Mutating a minibinder against an Imm3 family immunity protein

The target is an Imm3 family immunity protein from Paenibacillus.

Target sequence: MEIWSYEEASEIVRENFDQSLALGLNVTQSVERALYEFETVIEANELEKLMIYIILVKLSVEHNEVRPDVSDEFFKLTEADILLHTLNQFEDAELNIVKKEIEEIRRRLFRVT

Starting binder sequence: SEEDEEEVKELEPIVDAIVEVGRQTGNPNLAVDIFMATLGENRNGRTLYKIFFERLQAVMAAQ

Backbone model:
């Protein structure tokens, strides 16, 4: 299994983000670090790119600070035509979880902005 | 690669200088901004960032 499951991606990205906050970085810089360190994964694999952006936006919303560039990219990745190509790659067990998280994030971003 | 390993070694003093800014100011945010401005576009920047973050963590914890 060469591609992260959504559960594995959630653990990896959250740990990276939490380490940055523990150092004293703000949310903007914590997201910056994650995107920088995961850039190779993001460029190579659109499924993992989607998962990383879902998780980073989710974490940002939890801390009430969302970078506009990150939310903009999240909305682009979750547009219906693009999303259909990536959602088909999830295992069925994770697909419903991922769909629900995307819907919840979109709902909260509309209320925060 | 051997070239990449040598470049990382040559740039470590710059990494350490940036870590020292974080230590002296007590401001890890400033140190990260300086790193990204000076080394963020370097082809070995991701490797250097891992070294930088670990060393910054260590000096901030010792404060």
């Amino acid at each position: 299994m060469e591609i992260w499951s959504y559960e594995e991606a959630s653990e990896i990205v959250r740990e990276n983000f939490d380490q940055s906050l523990a150092l004293g970085l703000n949310v903007t810089q914590s997201v910056e670090r994650a995107l920088y360190e995961f850039e190779t994964v993001i460029e190579a694999n659109e499924l993992e790119k989607l998962m990383i952006y879902i998780i980073l936006v989710k974490l940002s919303v939890e801390h009430n600070e969302v970078r506009p560039d990150v939310s903009d990219e999240f909305f682009k990745l979750t547009e219906a035509d693009i999303l259909l190509h990536t959602l088909n790659q999830f295992e069925d067990a994770e697909l419903n979880i991922v769909k629900k998280e995307i819907e919840e994030i979109r709902r909260r971003l509309f209320r925060v902005t | 690669s051997e070239e990449d390993e040598e470049e990382v070694k040559e740039l470590e003093p710059i990494v350490d200088a940036i870590v020292e800014v974080g230590r002296q100011t007590g401001n890890p945010n400033l140190a990260v901004d300086i790193f990204m401005a000076t080394l963020g576009e370097n082809r070995n920047g991701r490797t250097l960032y891992k070294i930088f973050f670990e060393r910054l963590q260590a000096v901030m914890a010792a404060q």

All structures here are predicted, and every binding outcome is computed from their interfaces rather than measured.

Step 1. What does R46W/F53Y/Q57L, in helix 3, do to the starting binder?

Prediction: It is predicted to impair binding severely. In the starting design, the parent for now, binder Arg46 forms a salt bridge with target Glu39, Phe53 rests against target Gln19, Ser20, Leu23 and Arg33, and Gln57 grazes target Leu23. Tryptophan cannot keep the charge pair, but the variant has no reliable placement, and no single mutation can be blamed.

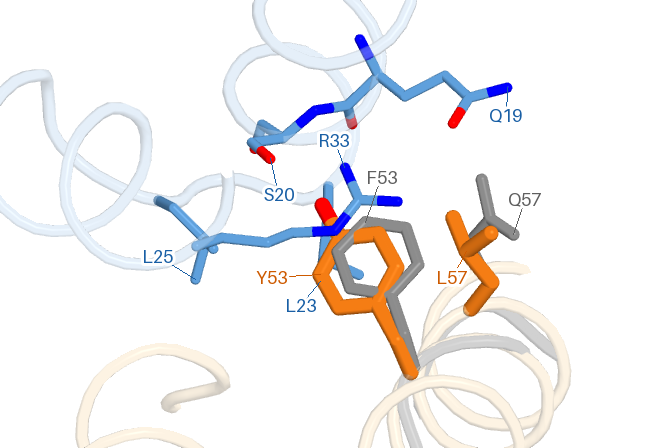
F53Y and Q57L are overlaid on the parent's pose, with old side chains gray, new ones orange, and target residues, including Gln19, Leu23 and Arg33, blue. In every panel, a dashed line is a polar contact in that particular model; the text counts only contacts that most of the models share.

Step 2. How does V32I/L39A/R46K compare with the parent?

Prediction: This variant is predicted to bind far worse. In the parent's helix 2, Val32 touches target Leu25 and Leu39 brushes target Tyr36. Lysine retains the charge of binder Arg46 but lacks its flat hydrogen-bonding group. That may matter, though the modelled complex is too uncertain to say.

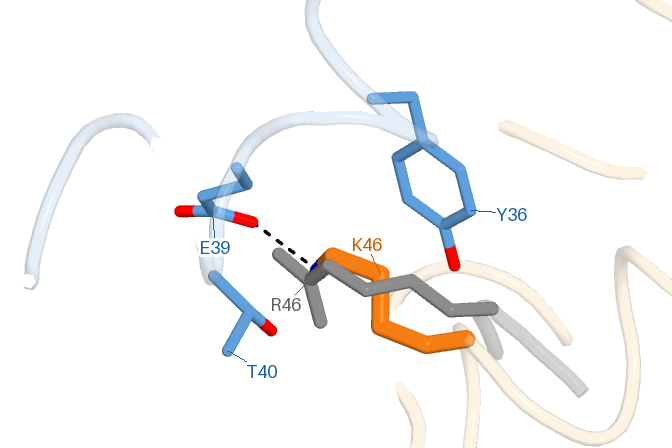
R46K is shown with target Tyr36, Glu39 and Thr40.

Step 3. What follows from Y49W in helix 3?

Prediction: The mutation is predicted to diminish binding sharply. Binder Tyr49 lies against target Arg33 and Tyr36. No dependable arrangement emerges with tryptophan, whose larger ring may not fit there.

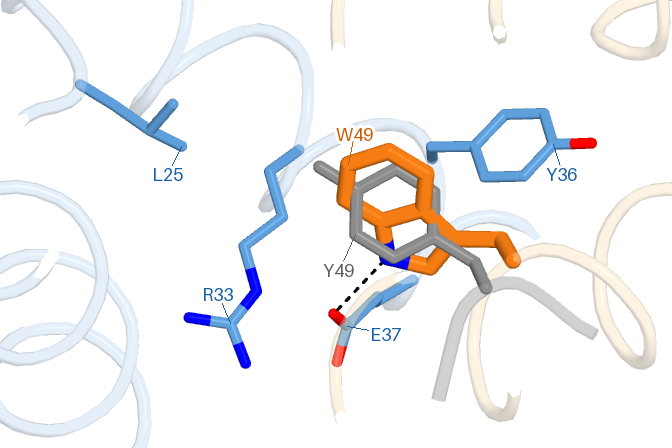
Y49W appears beside target Arg33, Tyr36 and Glu37.

Step 4. How does P28W/N29M/V32Y in helix 2 fare?

Prediction: It is predicted to bind much worse. Binder Pro28 sits against target Leu23 and Gly24, whereas Trp28 hardly reaches the surface. Met29 loses Asn29's side-chain hydrogen bonds to target Gly24 and Gln29. Tyr32 gains hydrogen bonds to target Glu32 and the Arg33 backbone, so the losses nearby may outweigh any benefit.

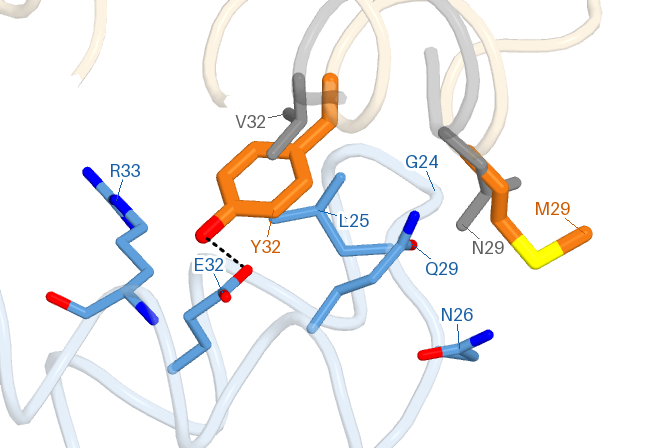
N29M and V32Y are drawn with target Gly24, Gln29, Glu32 and Arg33.

Step 5. What is the effect of R46H?

Prediction: R46H is predicted to impair binding greatly. Binder His46 still contacts target Tyr36, but the salt bridge to target Glu39 becomes a hydrogen bond. Histidine is shorter and mostly neutral, suggesting that arginine's reach and charge matter.

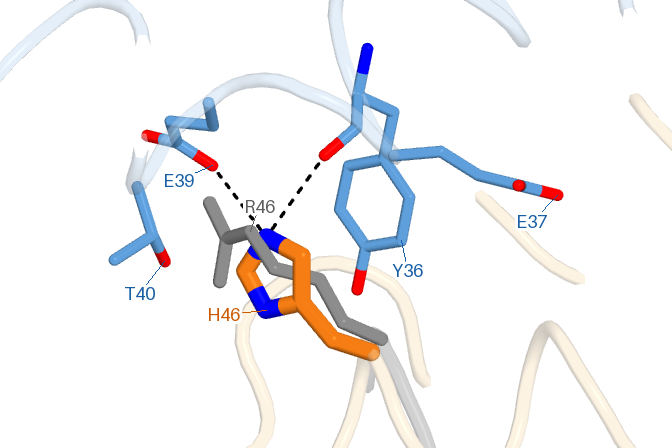
R46H is shown near target Tyr36 and Glu39.

Step 6. What happens with P28N?

Prediction: The binder is predicted to bind far worse, and its position becomes uncertain. Polar, flexible asparagine is probably a poor substitute for the rigid proline ring against target Leu23 and Gly24.

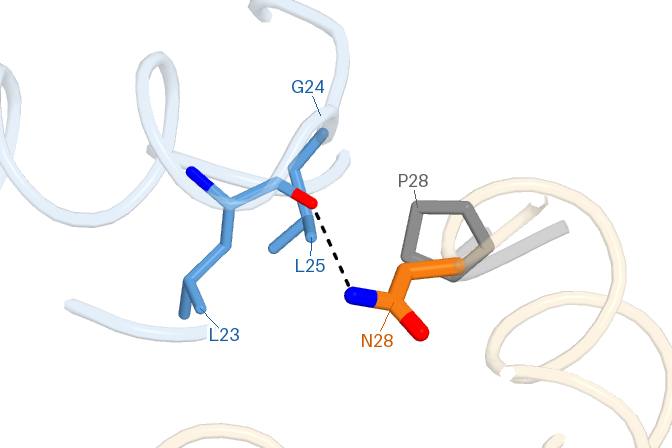
P28N appears with target Leu23, Gly24 and Leu25.

Step 7. How does N29S/F53I/Q57M compare with the parent?

Prediction: It is predicted to improve binding and becomes the new parent. The binder shifts, with Ser29 keeping the hydrogen bonds to target Gln29 but losing that to Gly24. Ile53 retains only target Arg33 from phenylalanine's contacts, while Met57 reaches target Leu23, Leu25 and Arg33. Methionine plausibly suits these leucines better than polar glutamine, but its contribution is not isolated.

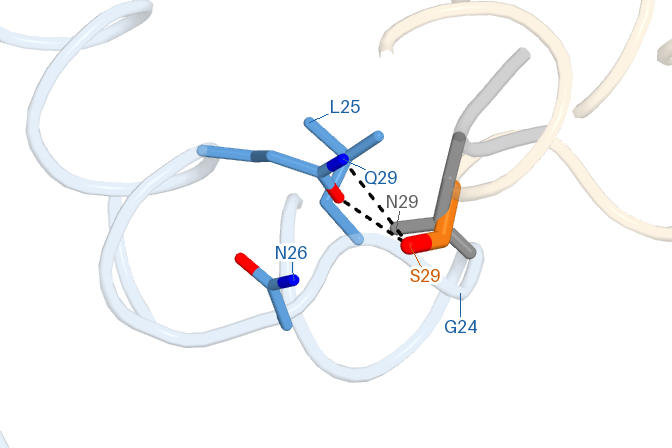
N29S is drawn with target Gly24, Leu25, Asn26 and Gln29.

Step 8. What does I53M do?

Prediction: It is predicted to leave binding about the same, so the parent keeps Ile53. Methionine maintains the contact with target Arg33 and adds Leu25, suggesting that either nonpolar side chain serves.

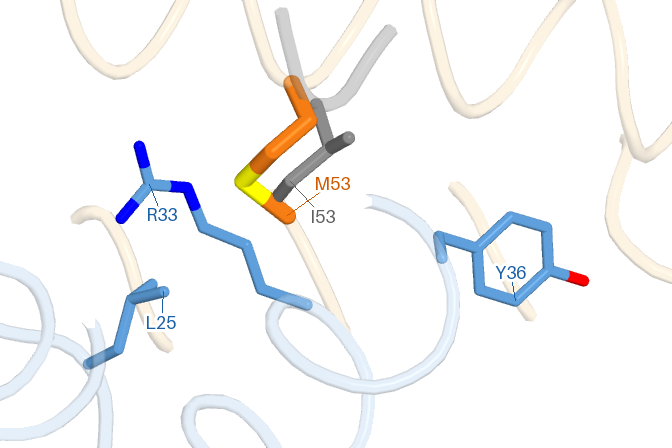
I53M is shown beside target Leu25, Arg33 and Tyr36.

Step 9. What follows from V32A/M57I/M60F?

Prediction: Together these mutations are predicted to diminish binding. Binder Ala32 still meets target Gln29, but Ile57 keeps only target Leu23, which Phe60 scarcely reaches. The flexible methionines they replace may follow this surface better than branched or rigid side chains.

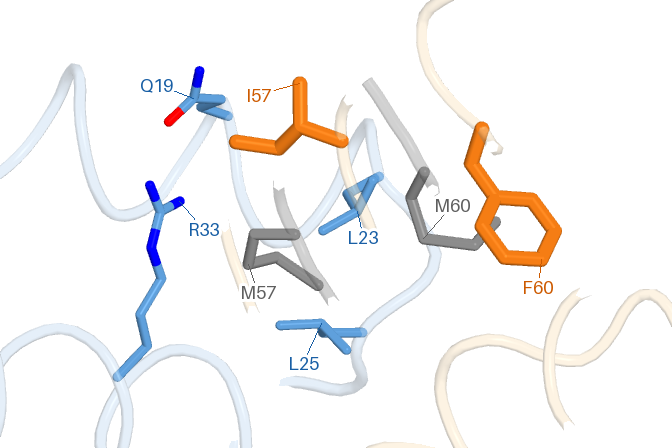
M57I and M60F appear with target Leu23, Leu25 and Arg33.

Step 10. How does I53E fare?

Prediction: I53E is predicted to impair binding severely. Binder Ile53 leans on target Arg33, so glutamate could in principle form a salt bridge, yet no trustworthy complex results. Placing a charge near the target's leucines may cost too much.

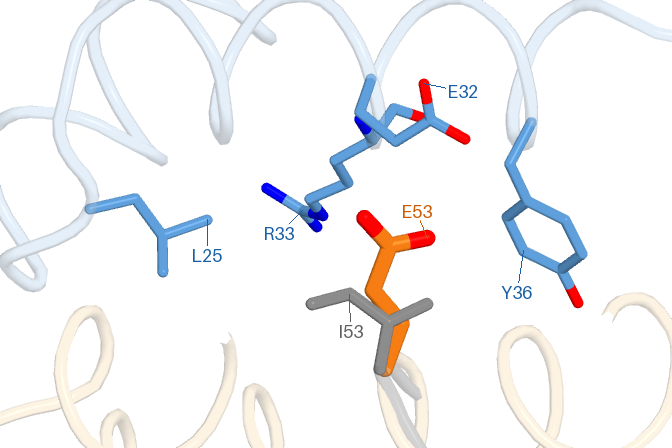
I53E is overlaid on the parent's pose with target Leu25, Glu32, Arg33 and Tyr36.

Step 11. What is the effect of D33A/R46Y/Y49H?

Prediction: The variant is predicted to bind far worse. It removes binder Asp33's hydrogen bond to target Gln29 and Arg46's salt bridge to target Glu39, and shrinks the ring lying against target Glu32 and Tyr36. Its placement is unreliable, and the effects cannot be separated.

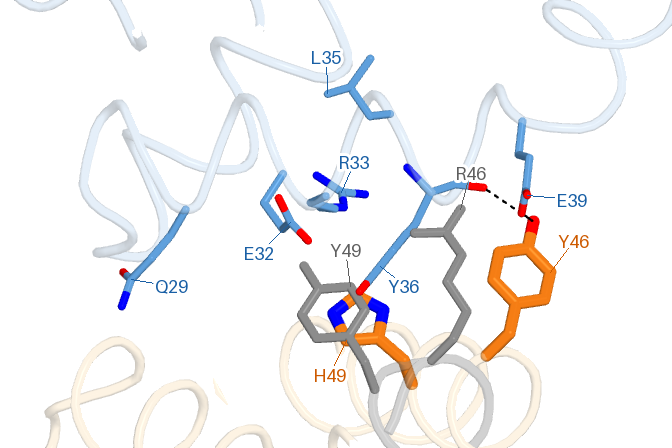
Y49H and R46Y are drawn with target Glu32, Arg33, Tyr36 and Glu39.

Step 12. What happens with R46Y/M57F/M60Q?

Prediction: This combination is predicted to diminish binding greatly. Binder Phe57 extends its contacts to target Gln19 and Ser20, but Tyr46 touches target Tyr36 and Glu39 without a salt bridge, and Gln60 nearly loses target Leu23. Wider packing at one position apparently cannot offset these losses.

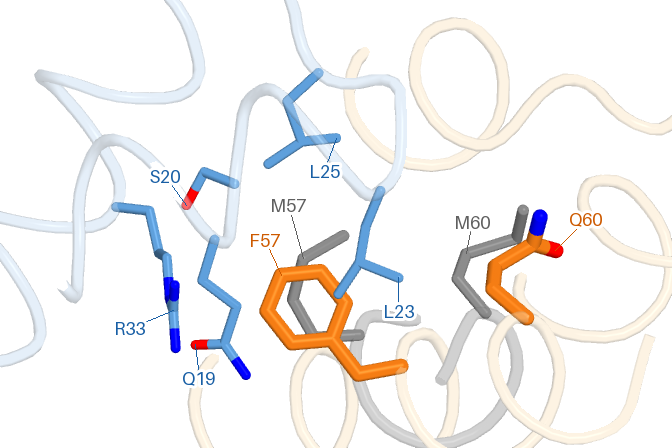
M57F and M60Q are shown with target Gln19, Ser20 and Leu23.

Step 13. What does V32A do alone?

Prediction: It is predicted to impair binding sharply. Binder Val32 rests on target Gln29, while alanine only skims Gln29 and Leu25, probably leaving the space underfilled. The contacts do not explain why the combination in step 9 suffers less.

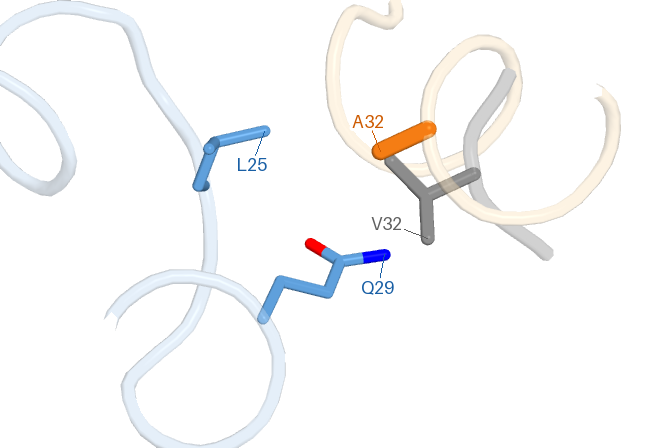
V32A appears beside target Leu25 and Gln29.

Step 14. How does Y49A compare with the parent?

Prediction: The variant is predicted to bind worse. Binder Ala49 still touches target Tyr36 but loses tyrosine's packing against target Glu32 and its hydrogen bond to the Arg33 backbone. Together with Y49W, this suggests that tyrosine is well sized for the site.

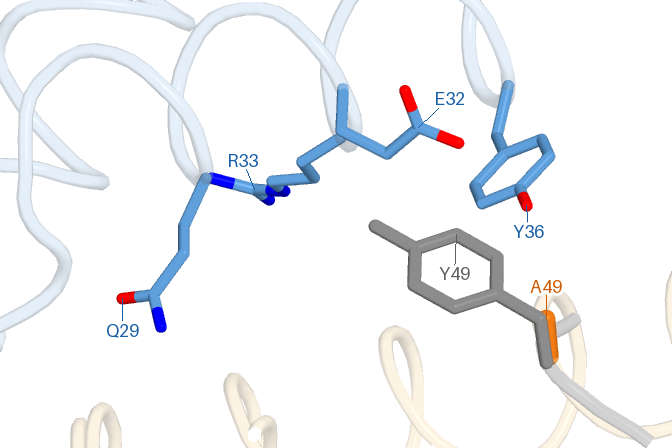
Y49A is drawn with target Glu32, Arg33 and Tyr36.

Step 15. What follows from V32H?

Prediction: V32H is predicted to boost binding and is carried into the parent. Where valine meets only target Gln29, histidine also reaches Leu25 and Arg33 and hydrogen-bonds to Glu32 as the binder shifts. A compact polar ring seems to suit this partly charged patch. Tyrosine makes similar contacts in step 4, but accompanying mutations obscure its effect.

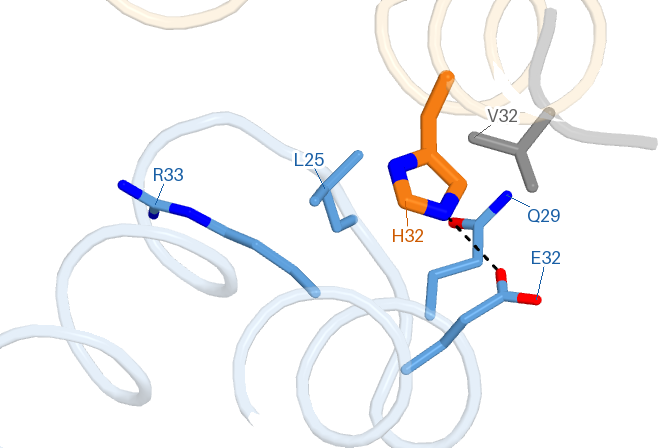
V32H is shown with target Leu25, Gln29, Glu32 and Arg33.

Step 16. What is the effect of G45D in helix 3?

Prediction: It is predicted to diminish binding. Binder Gly45 hydrogen-bonds to target Tyr36 through its backbone, whereas aspartate uses its side chain. The added bulk may nudge the binder, since Arg46 loses its hydrogen bond to the target's Tyr36 backbone and His32 its bond to target Glu32.

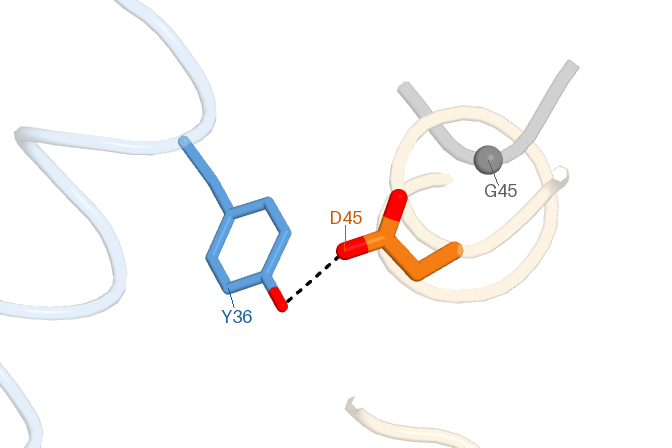
G45D appears next to target Tyr36.

Step 17. How does Y49I/I53K/M57Y fare?

Prediction: It is predicted to bind far worse. The parent's Tyr49 now spans target Arg33, Tyr36 and Glu37, while its Ile53 and Met57 cover target Leu23. Losing the ring or putting a charge beside leucine could each hurt, but without a credible placement the cause remains open.

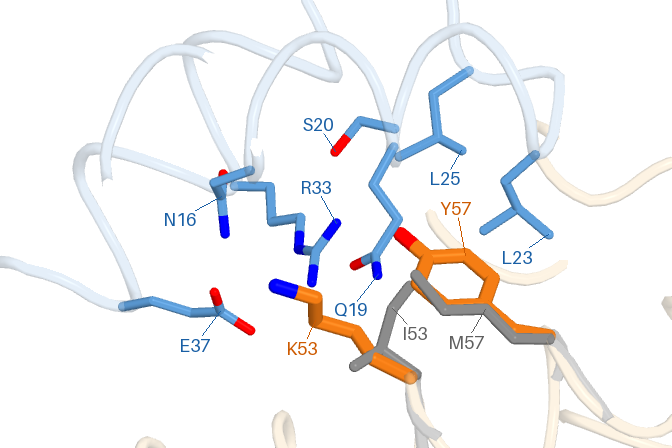
M57Y and I53K are overlaid on the parent's pose with target Gln19, Leu23 and Arg33.

The best design carries N29S/V32H/F53I/Q57M. Its interface is modelled with confidence, and it is predicted to bind far better than the start.

Final binder sequence: SEEDEEEVKELEPIVDAIVEVGRQTGNPSLAHDIFMATLGENRNGRTLYKIFIERLMAVMAAQ

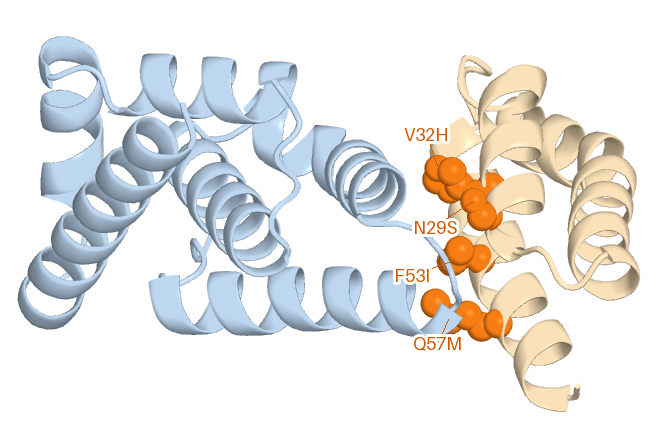
The final complex shows the target in pale blue and the binder in pale orange, with side chains that differ from the start as orange spheres.

The predictions favor a binder that covers target Leu23 with nonpolar side chains: Pro28, isoleucine or methionine at 53, Leu56, Met57 and Met60. Nearby they favor polar partners, with binder Ser29 and Asp33 hydrogen-bonding to target Gln29, and binder His32 to target Glu32. Around target Tyr36, the preferred binder offers packing from Met36 and Tyr49, backbone hydrogen bonds from Gly40 and Gly45, and Arg46 to pair with target Glu39.

On the binder, the predictions argue against replacing Arg46, putting asparagine at 28, shrinking position 32 to alanine, making Tyr49 much larger or smaller, and introducing aspartate at 45 or a charge at 53.